# Tuning a nanobody against the PH domain of Rho GTPase-activating protein 12

The target is the PH domain of human Rho GTPase-activating protein 12: DQEKYGLLNVTKIAENGKKVRKNWLSSWAVLQGSSLLFTKTQGSSTSWFGSNQSKPEFTVDLKGATIEMASKDKSSKKNVFELKTRQGTELLIQSDNDTVINDWFKVLSSTIN

The starting binder is a 125-residue nanobody: EVQLVESGGGLVQPGGSLRLSCAASRFTYYIIIMYWVRQAPGKGLEWVSEIIVNDGTTKYPDSVKGRFTISRDNAKNTLYLQMNSLRPEDTAVYYCAALAIRVIDLSIYIDSDYRGQGTLVTVSS

In silico complex, binder last:
């Protein structure tokens, strides 16, 4: 099992097969087994004194998923890939650092197959 | 468990410098932010620096900005605090601390309870 975590920008563009539009969110992503887990970033330094917990934002099951680099008509941002789950969730995942996004794409592609 | 061990404190004259070190180890947790806090005698904890592990972004409060520099050695998993132009009001026990992701039963939790034993810095003539 591969272990990977990092800060990614993520937005949901479909839920249960139906198009949605969500704002981009910065999220800590953790790959554990065939699951990709996201939580909200609470990026302010003051949050670690007063609020020590973050609720999980969501998880994604990678079994049966597909992944591909996103075309420009899916997003104006650079370094974006699209992840489609068997359950009908579709995400765009992005980082301004192309090495980061390419490494994530490679690892997730390996995990899916 | 995250384990943090600070070192490098001591007695220094005003205007002097010290470099604190913090050795970190991880067993089942993913450290995402490391930071330094301090506690002066009779006072509460004060945040003095942080670094985001993923991208190296640093932040400082005005009280230390320009004088303190946080850094991390990824190869040794060691956090540093370079303290320059020290003042008597910098006298405190300095703690290294971490914010970590914990994954339990496919749920993500952020845990901020990891703090070392502290290292004493005394700034006095």
């Amino acid at each position: 099992d591969q272990e990977k975590y990092g800060l990614l920008n993520v937005t949901k563009i479909a839920e249960n097969g139906k198009k949605v539009r969500k704002n981009w969110l910065s999220s800590w992503a953790v790959l554990q087994g065939s699951s990709l887990l996201f939580t909200k970033t609470q990026g302010s330094s003051t949050s670690w004194f007063g609020s020590n917990q973050s609720k999980p934002e969501f998880t994604v099951d990678l079994k049966g998923a597909t992944i591909e680099m996103a075309s420009k008509d899916k997003s104006s941002k650079k370094n974006v890939f699209e992840l489609k789950t068997r359950q009908g969730t579709e995400l765009l995942i992005q980082s301004d650092n192309d090495t980061v996004i390419n490494d994530w794409f490679k690892v997730l592609s390996s995990t899916i197959n | 468990e995250v384990q943090l061990v600070e070192s490098g404190g001591g007695l220094v004259q005003p205007g002097g410098s010290l470099r604190l070190s913090c050795a970190a180890s991880r067993f089942t947790y993913y450290i995402i932010i490391m930071y330094w806090v301090r506690q002066a005698p009779g006072k509460g904890l004060e945040w003095v620096s942080e670094i985001i592990v993923n991208d190296g972004t640093t932040k400082y409060p005005d009280s230390v900005k320009g004088r303190f520099t946080i850094s991390r050695d990824n190869a040794k998993n060691t956090l540093y605090l370079q303290m320059n132009s020290l003042r008597p009001e910098d006298t405190a026990v300095y703690y290294c601390a971490a914010l970590a992701i914990r994954v339990i039963d496919l749920s993500i939790y952020i845990d901020s309870d990891y703090r070392g034993q502290g290292t004493l810095v005394t700034v006095s003539s």

The site spans target strands bearing Tyr5, Trp28, Val30, Leu37 and Ser51 to Ser54, loop stretches including Lys40 to Gly43 and Trp48 to Gly50, and the helical residue Val100. Residues are numbered sequentially along each chain, without an antibody numbering scheme. All structures and binding effects here are model predictions, and experiments might show otherwise.

Round 1. The predicted interaction with the target is essentially unaffected by I33L. This CDR1 substitution moves the branch point of a hydrophobic side chain. Neither version settles into a reliable pose, so there are no contacts to compare. The starting design remains the incumbent, meaning the best design so far.

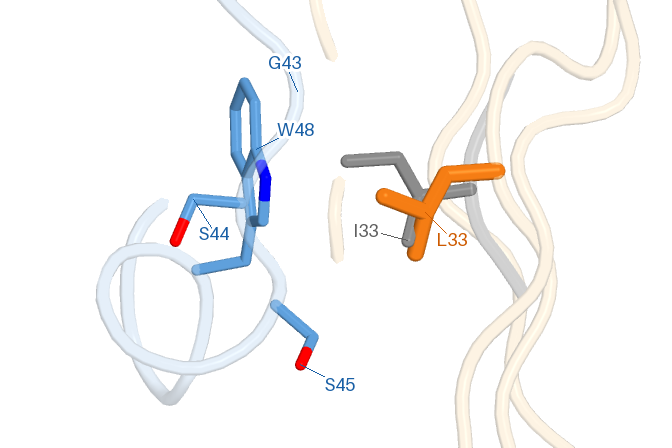
I33L is shown with target Gly43, Ser44, Ser45 and Trp48, with the old side chain gray, the new one orange and target residues blue. Dashes in these pictures mark polar contacts in a single prediction; the description keeps to bonds found in a majority of the models.

Round 2. In the variant with L106A and S107V, the modelled bond with the target is weaker than in the incumbent. CDR3 loses bulk at one position and a hydroxyl at the next. The binder's placement remains uncertain, leaving the loss unexplained, and both substitutions are dropped.

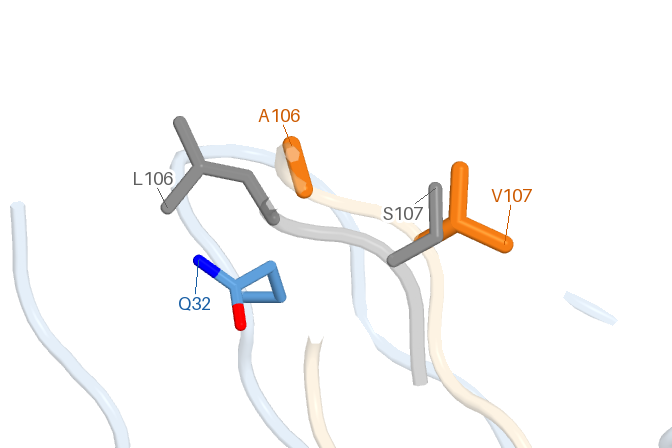
L106A and S107V are shown with target Gln32, the old binder laid onto the new pose.

Round 3. When I52Y and S107F are introduced, the complex is predicted to be weaker. They add aromatic rings to CDR2 and CDR3. Such rings can bury considerable surface, but no dependable binding arrangement emerges here, and the incumbent stays.

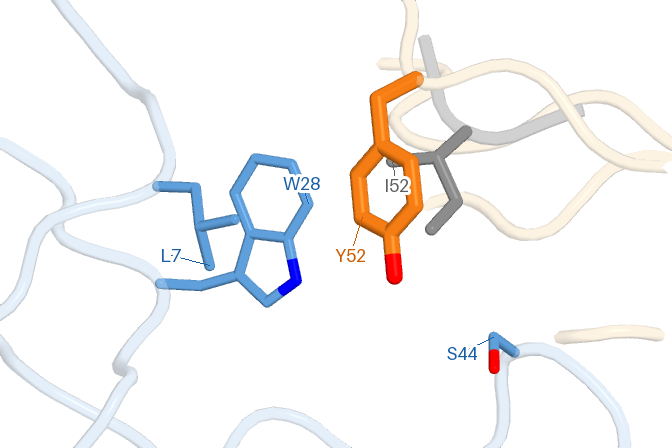
I52Y is shown with target Leu7, Trp28 and Ser44.

Round 4. Swap in I32P and I110Y, and the nanobody ends up a weaker binder in the model. Proline restricts the CDR1 backbone, while tyrosine enlarges a CDR3 side chain. Without a trustworthy pose, neither can be tied to a lost contact. The pair is discarded.

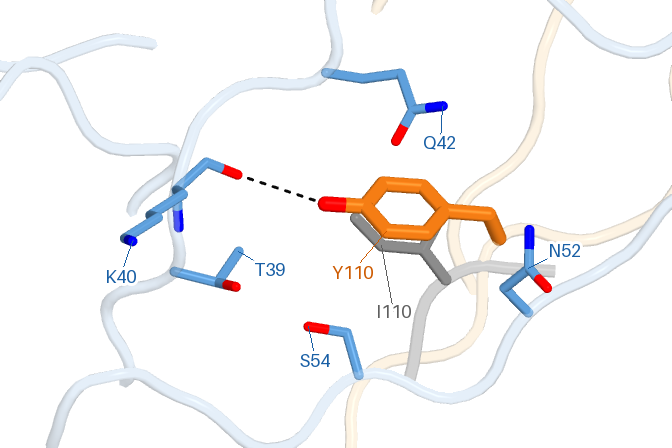
I110Y is shown with target Thr39, Lys40, Gln42, Asn52 and Ser54.

Round 5. Once I110V and S112Y are introduced, the nanobody is expected to bind more weakly. One CDR3 side chain shrinks and another becomes a large aromatic. The model still cannot place the binder reliably, and the starting design stands.

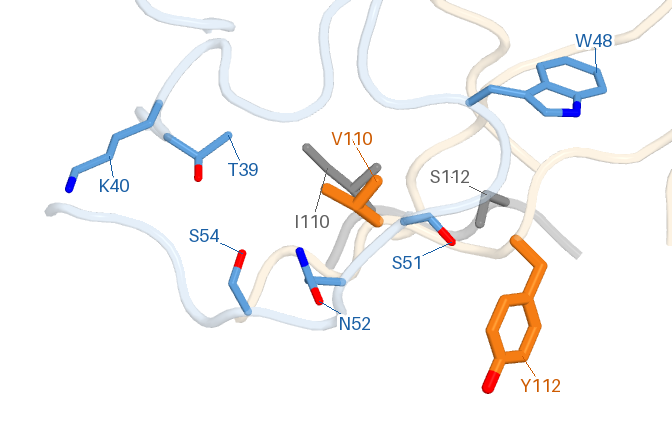
I110V and S112Y are shown with target Thr39, Lys40, Trp48, Ser51, Asn52 and Ser54.

Round 6. The computed interaction suffers with I32P in CDR1 and S112F in CDR3, and neither is kept. Proline at 32 and an aromatic at 112 have both appeared in earlier losses, but always alongside another substitution and without a settled pose, so neither can be blamed individually.

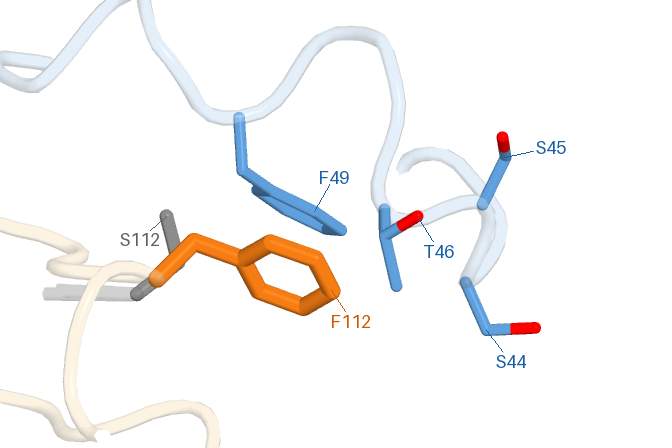
S112F is shown with target Ser44, Ser45, Thr46 and Phe49, the old binder laid onto the new pose.

Round 7. In the variant with Y109V and D111R, predicted binding is stronger than in the incumbent, and a well-defined pose appears. In CDR3, Val109 rests against target Thr39 and Pro56 and forms a backbone-to-backbone hydrogen bond with Ser54. Binder Arg111 pairs similarly with target Asn52, hydrogen-bonds to the backbone of Lys40 and lies against Gln42. Arginine can donate hydrogen bonds to backbone carbonyls where aspartate cannot, which may help, though this round does not separate the substitutions. Both are carried forward.

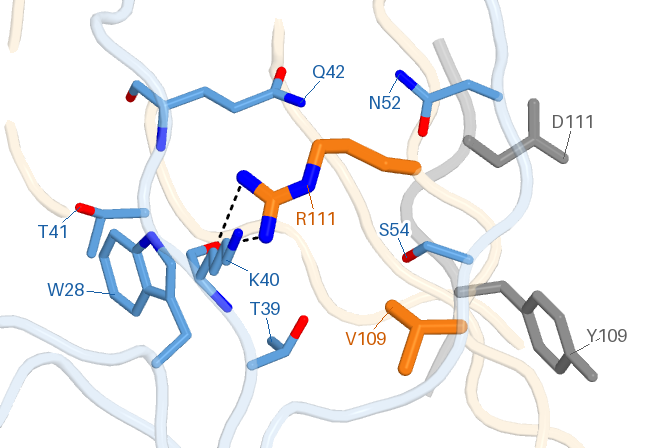
Y109V and D111R are shown with target Trp28, Thr39 to Gln42, Asn52 and Ser54.

Round 8. When Y30R and N54D are introduced, the modelled complex is tighter. In CDR1, Tyr30 contacts target Tyr5 and Val30 and hydrogen-bonds to Gln32, whereas Arg30 keeps only Tyr5. In CDR2, Asn54 touches target Tyr5 and Gly6 and bonds to the Tyr5 backbone, whereas Asp54 merely grazes Tyr5. Binder Ile31 also loses its backbone hydrogen bond to that tyrosine. The benefit may therefore arise elsewhere: binder Asp55 now meets target Val100, Ile101 meets target Trp28, and Arg111 bonds to the backbone of target Thr41. Both substitutions join the incumbent.

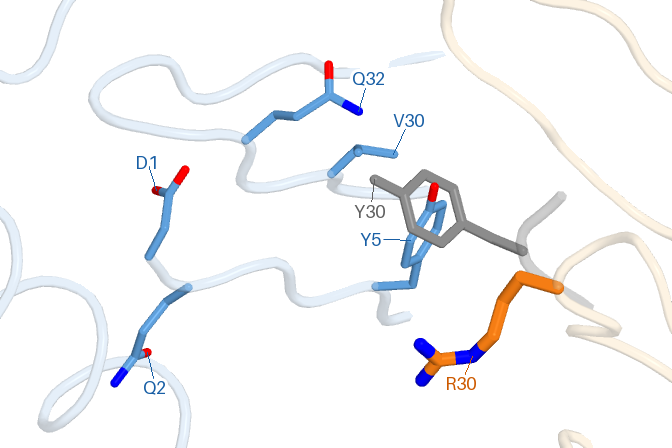
Y30R is shown with target Asp1, Gln2, Tyr5, Val30 and Gln32.

Round 9. Swap in V109Y, and the nanobody is predicted to bind much like the incumbent. The restored tyrosine keeps valine's contacts, adds packing against target Ser54 and Lys55, and hydrogen-bonds to the Lys40 backbone, while binder Arg111 loses its own bond there. Extra contacts thus bring no clear gain. Since either residue serves at 109 in this setting, D111R is the likelier source of the improvement in round 7. Val109 stays.

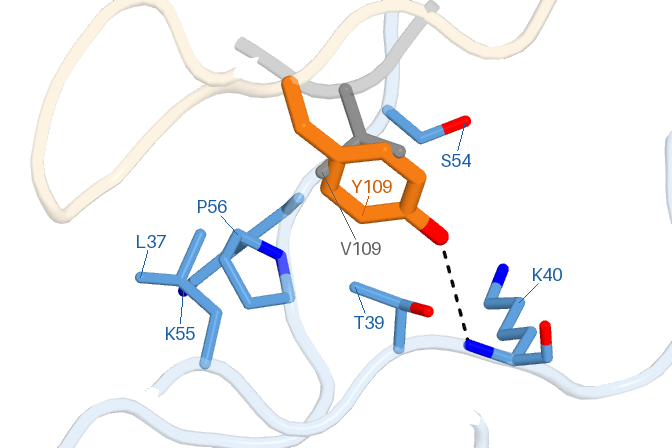
V109Y is shown with target Leu37, Thr39, Lys40 and Ser54 to Pro56.

Round 10. Once D54G and D113N are introduced, computed binding is neither appreciably tighter nor weaker. Gly54 gives up an already marginal contact with target Tyr5. In CDR3, Asn113 preserves aspartate's packing against target Phe49 and its backbone pairing with Gly50. Neither negative charge appears essential, and the incumbent is unchanged.

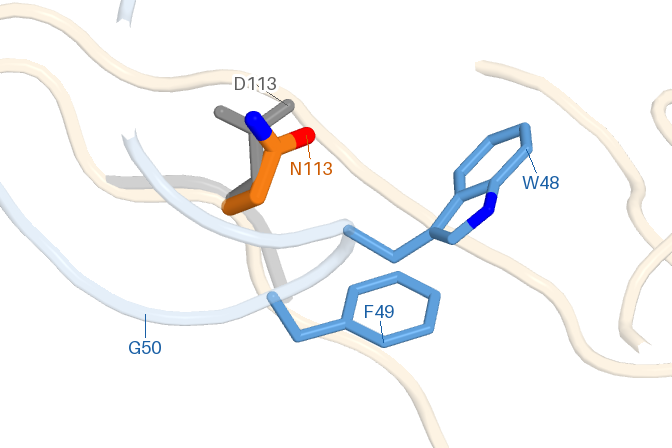
D113N is shown with target Trp48, Phe49 and Gly50.

Round 11. The predicted interaction suffers badly with L106G and D113L, and the binder no longer has a reliable pose. In the incumbent, Leu106 sits against target Ser35, while Asp113 engages target Phe49 and Gly50. Glycine may make CDR3 too flexible, or leucine may fit poorly where aspartate and asparagine both serve. The effects cannot be separated, and both substitutions are rejected.

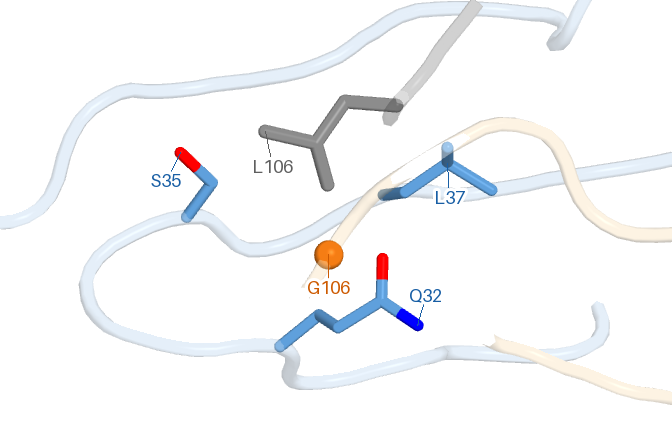
L106G is shown with target Gln32, Ser35 and Leu37, the variant laid onto the earlier design's pose.

Round 12. In the variant with V109Y and R111T, the modelled bond is weaker than in the incumbent. The pose shifts, and Tyr109 meets target Gln53 in place of valine's partners. Thr111 only brushes target Ser51 and Asn52, losing arginine's hydrogen bonds to the Lys40, Thr41 and Asn52 backbones. Because V109Y alone is neutral on this same incumbent, R111T is the probable cause, perhaps because threonine is too short to reach the target loop. Neither is kept.

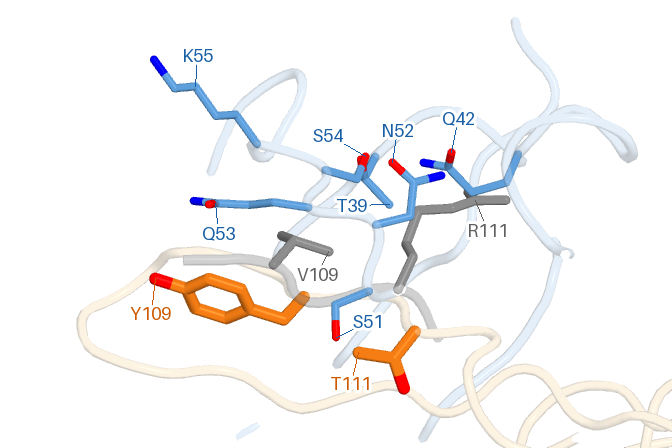
V109Y and R111T are shown with target Thr39, Gln42 and Ser51 to Lys55.

Round 13. When I33L is introduced, the complex is predicted to be far tighter. Both isomers lie against target Trp28, but with leucine, binder Leu99 also reaches that ring and framework Val37 reaches target Phe49. Binder Arg111 loses its bond to the target Lys40 backbone. Moving the branch point may let the hydrophobic surfaces fit together more closely. The same substitution makes no clear difference in round 1, suggesting that its value depends on an established pose. Leu33 is carried forward.

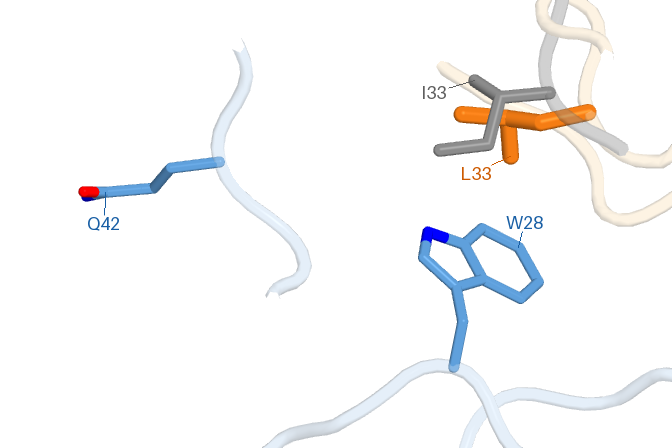
I33L is shown with target Trp28 and Gln42.

Round 14. Swap in V103S, and the nanobody ends up a far weaker binder in the model. Val103 in CDR3 covers target Val30, Gln32 and Leu37, whereas serine scarcely reaches the latter two. Binder Val37 also loses target Phe49, and new contacts with target Trp28 and Trp48 do not compensate. A small polar side chain probably leaves this largely nonpolar patch poorly covered. Val103 stays.

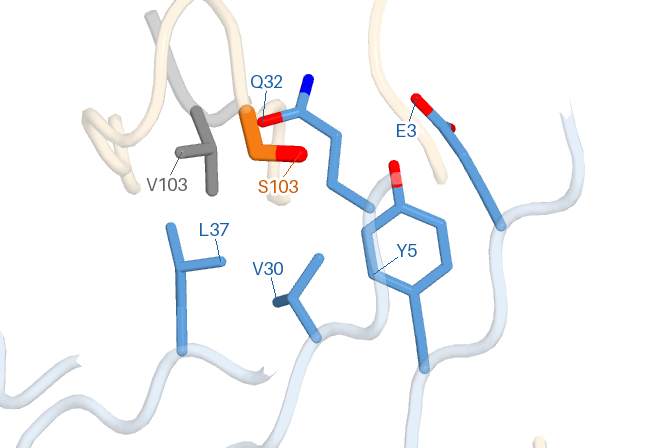
V103S is shown with target Glu3, Tyr5, Val30, Gln32 and Leu37.

Round 15. Once R111S and S112T are introduced, expected binding weakens. Ser111 retains the backbone pairing with target Asn52 but loses arginine's bond to the Thr41 backbone and its contact with Gly43. Thr112 keeps serine's hydrogen bond to target Ser51 and adds packing there. Framework Val37 and Leu45 both lose target Phe49. Loss of arginine's reach would agree with round 12, although threonine may contribute. The pair is dropped.

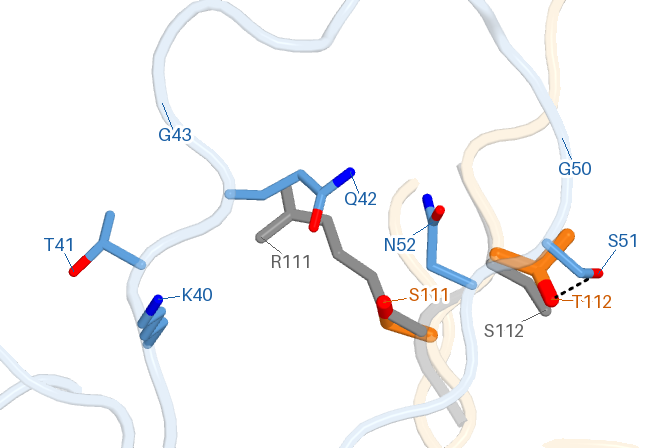
R111S and S112T are shown with target Lys40 to Gly43 and Gly50 to Asn52.

Round 16. The computed interaction suffers greatly with Y35W. Tyr35 in CDR1 lies against target Phe49, but tryptophan meets Trp48 instead, and the pose moves. Despite new contacts with target Tyr5 and Trp28, binder Ala97, Ile101 and Val103 lose target Phe49, Trp28 and Leu37, respectively. The larger ring seems not to fit the existing arrangement, and Tyr35 stays.

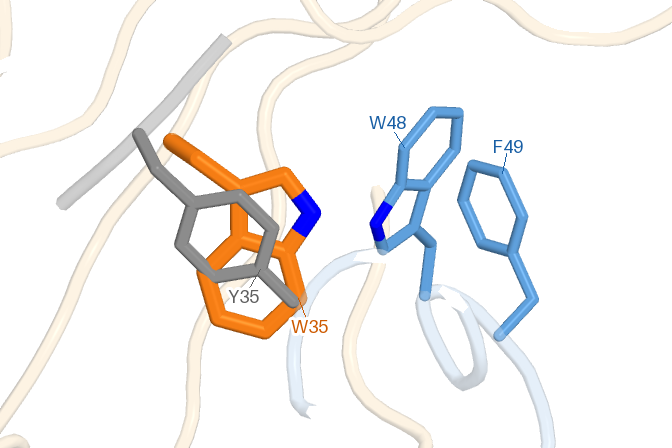
Y35W is shown with target Trp48 and Phe49.

Round 17. In the S112L variant, predicted binding is weaker than in the incumbent. Leucine touches target Ser51 but cannot make serine's side-chain hydrogen bond. Framework Val37 and Trp47 also lose target Phe49 and Trp48, respectively. A small hydroxyl-bearing residue appears better matched to this polar partner, and Ser112 is retained.

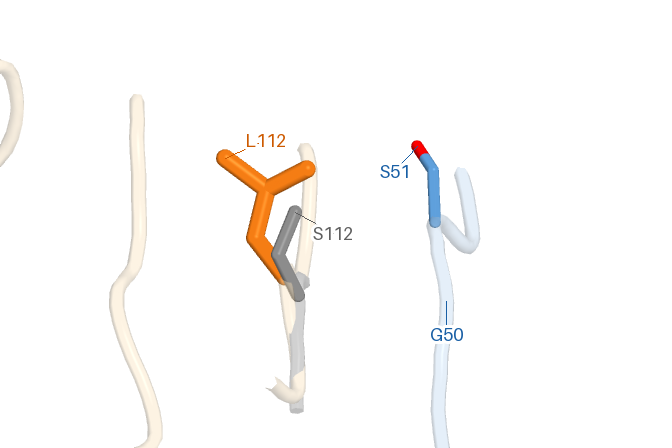
S112L is shown with target Gly50 and Ser51.

Round 18. When I110V is introduced, the modelled complex is about as tight as before. Ile110 only skims target Asn52, while valine rests against Gln53. This CDR3 side chain seems to contribute little that valine cannot replace, and the incumbent stands.

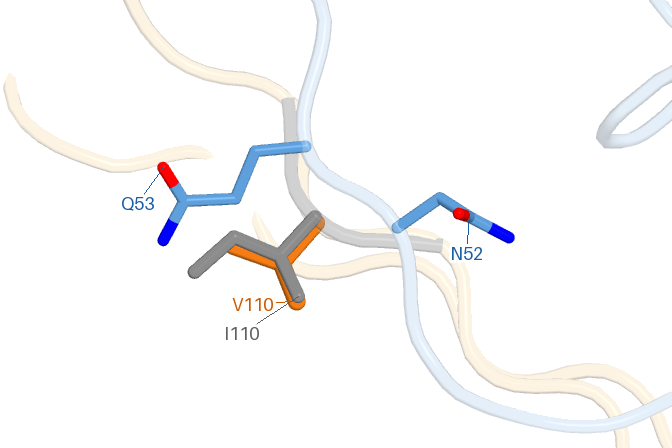
I110V is shown with target Asn52 and Gln53.

The best design overall comes from round 13 and carries Y30R, I33L, N54D, Y109V and D111R. It has a confidently modelled interface and is predicted to bind far better than the start.

Its sequence is: EVQLVESGGGLVQPGGSLRLSCAASRFTYRIILMYWVRQAPGKGLEWVSEIIVDDGTTKYPDSVKGRFTISRDNAKNTLYLQMNSLRPEDTAVYYCAALAIRVIDLSIVIRSDYRGQGTLVTVSS

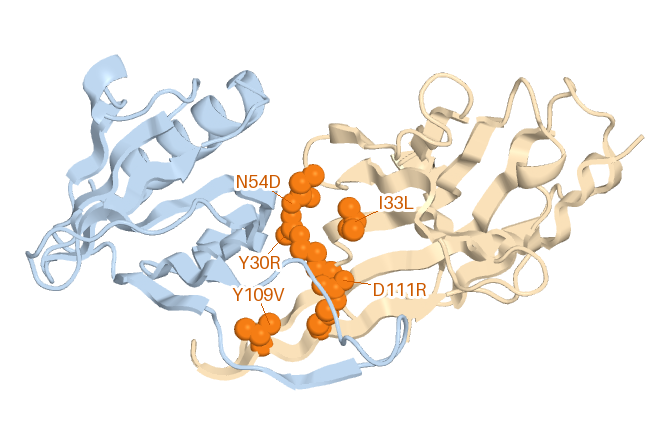
The whole final complex is shown with the target pale blue, the binder pale orange and side chains that differ from the start as orange spheres.

The predictions favor a binder that fits closely around the target's aromatic residues. Binder Ile32, Leu33, Leu99 and Ile101 gather around target Trp28, with leucine preferred to isoleucine at 33 once the pose is established. Target Trp48 and Phe49 lie against a surface formed by binder Tyr35, Ala97 and Asp113 together with framework Val37, Leu45, Trp47 and Arg115. Binder Val103 supplies nonpolar cover for target Val30 and Leu37.

They also favor a CDR3 whose backbone at 109, 111 and 113 pairs with target Ser54, Asn52 and Gly50. This stretch does best with arginine's long donor side chain at 111, reaching the target backbone around Thr41, and a small hydroxyl-bearing residue at 112 for target Ser51. There is latitude for valine or tyrosine at 109, isoleucine or valine at 110, and aspartate or asparagine at 113. The predictions argue against tryptophan at 35, serine at 103, short side chains at 111, a bulky hydrophobic residue at 112, and glycine at 106 combined with leucine at 113.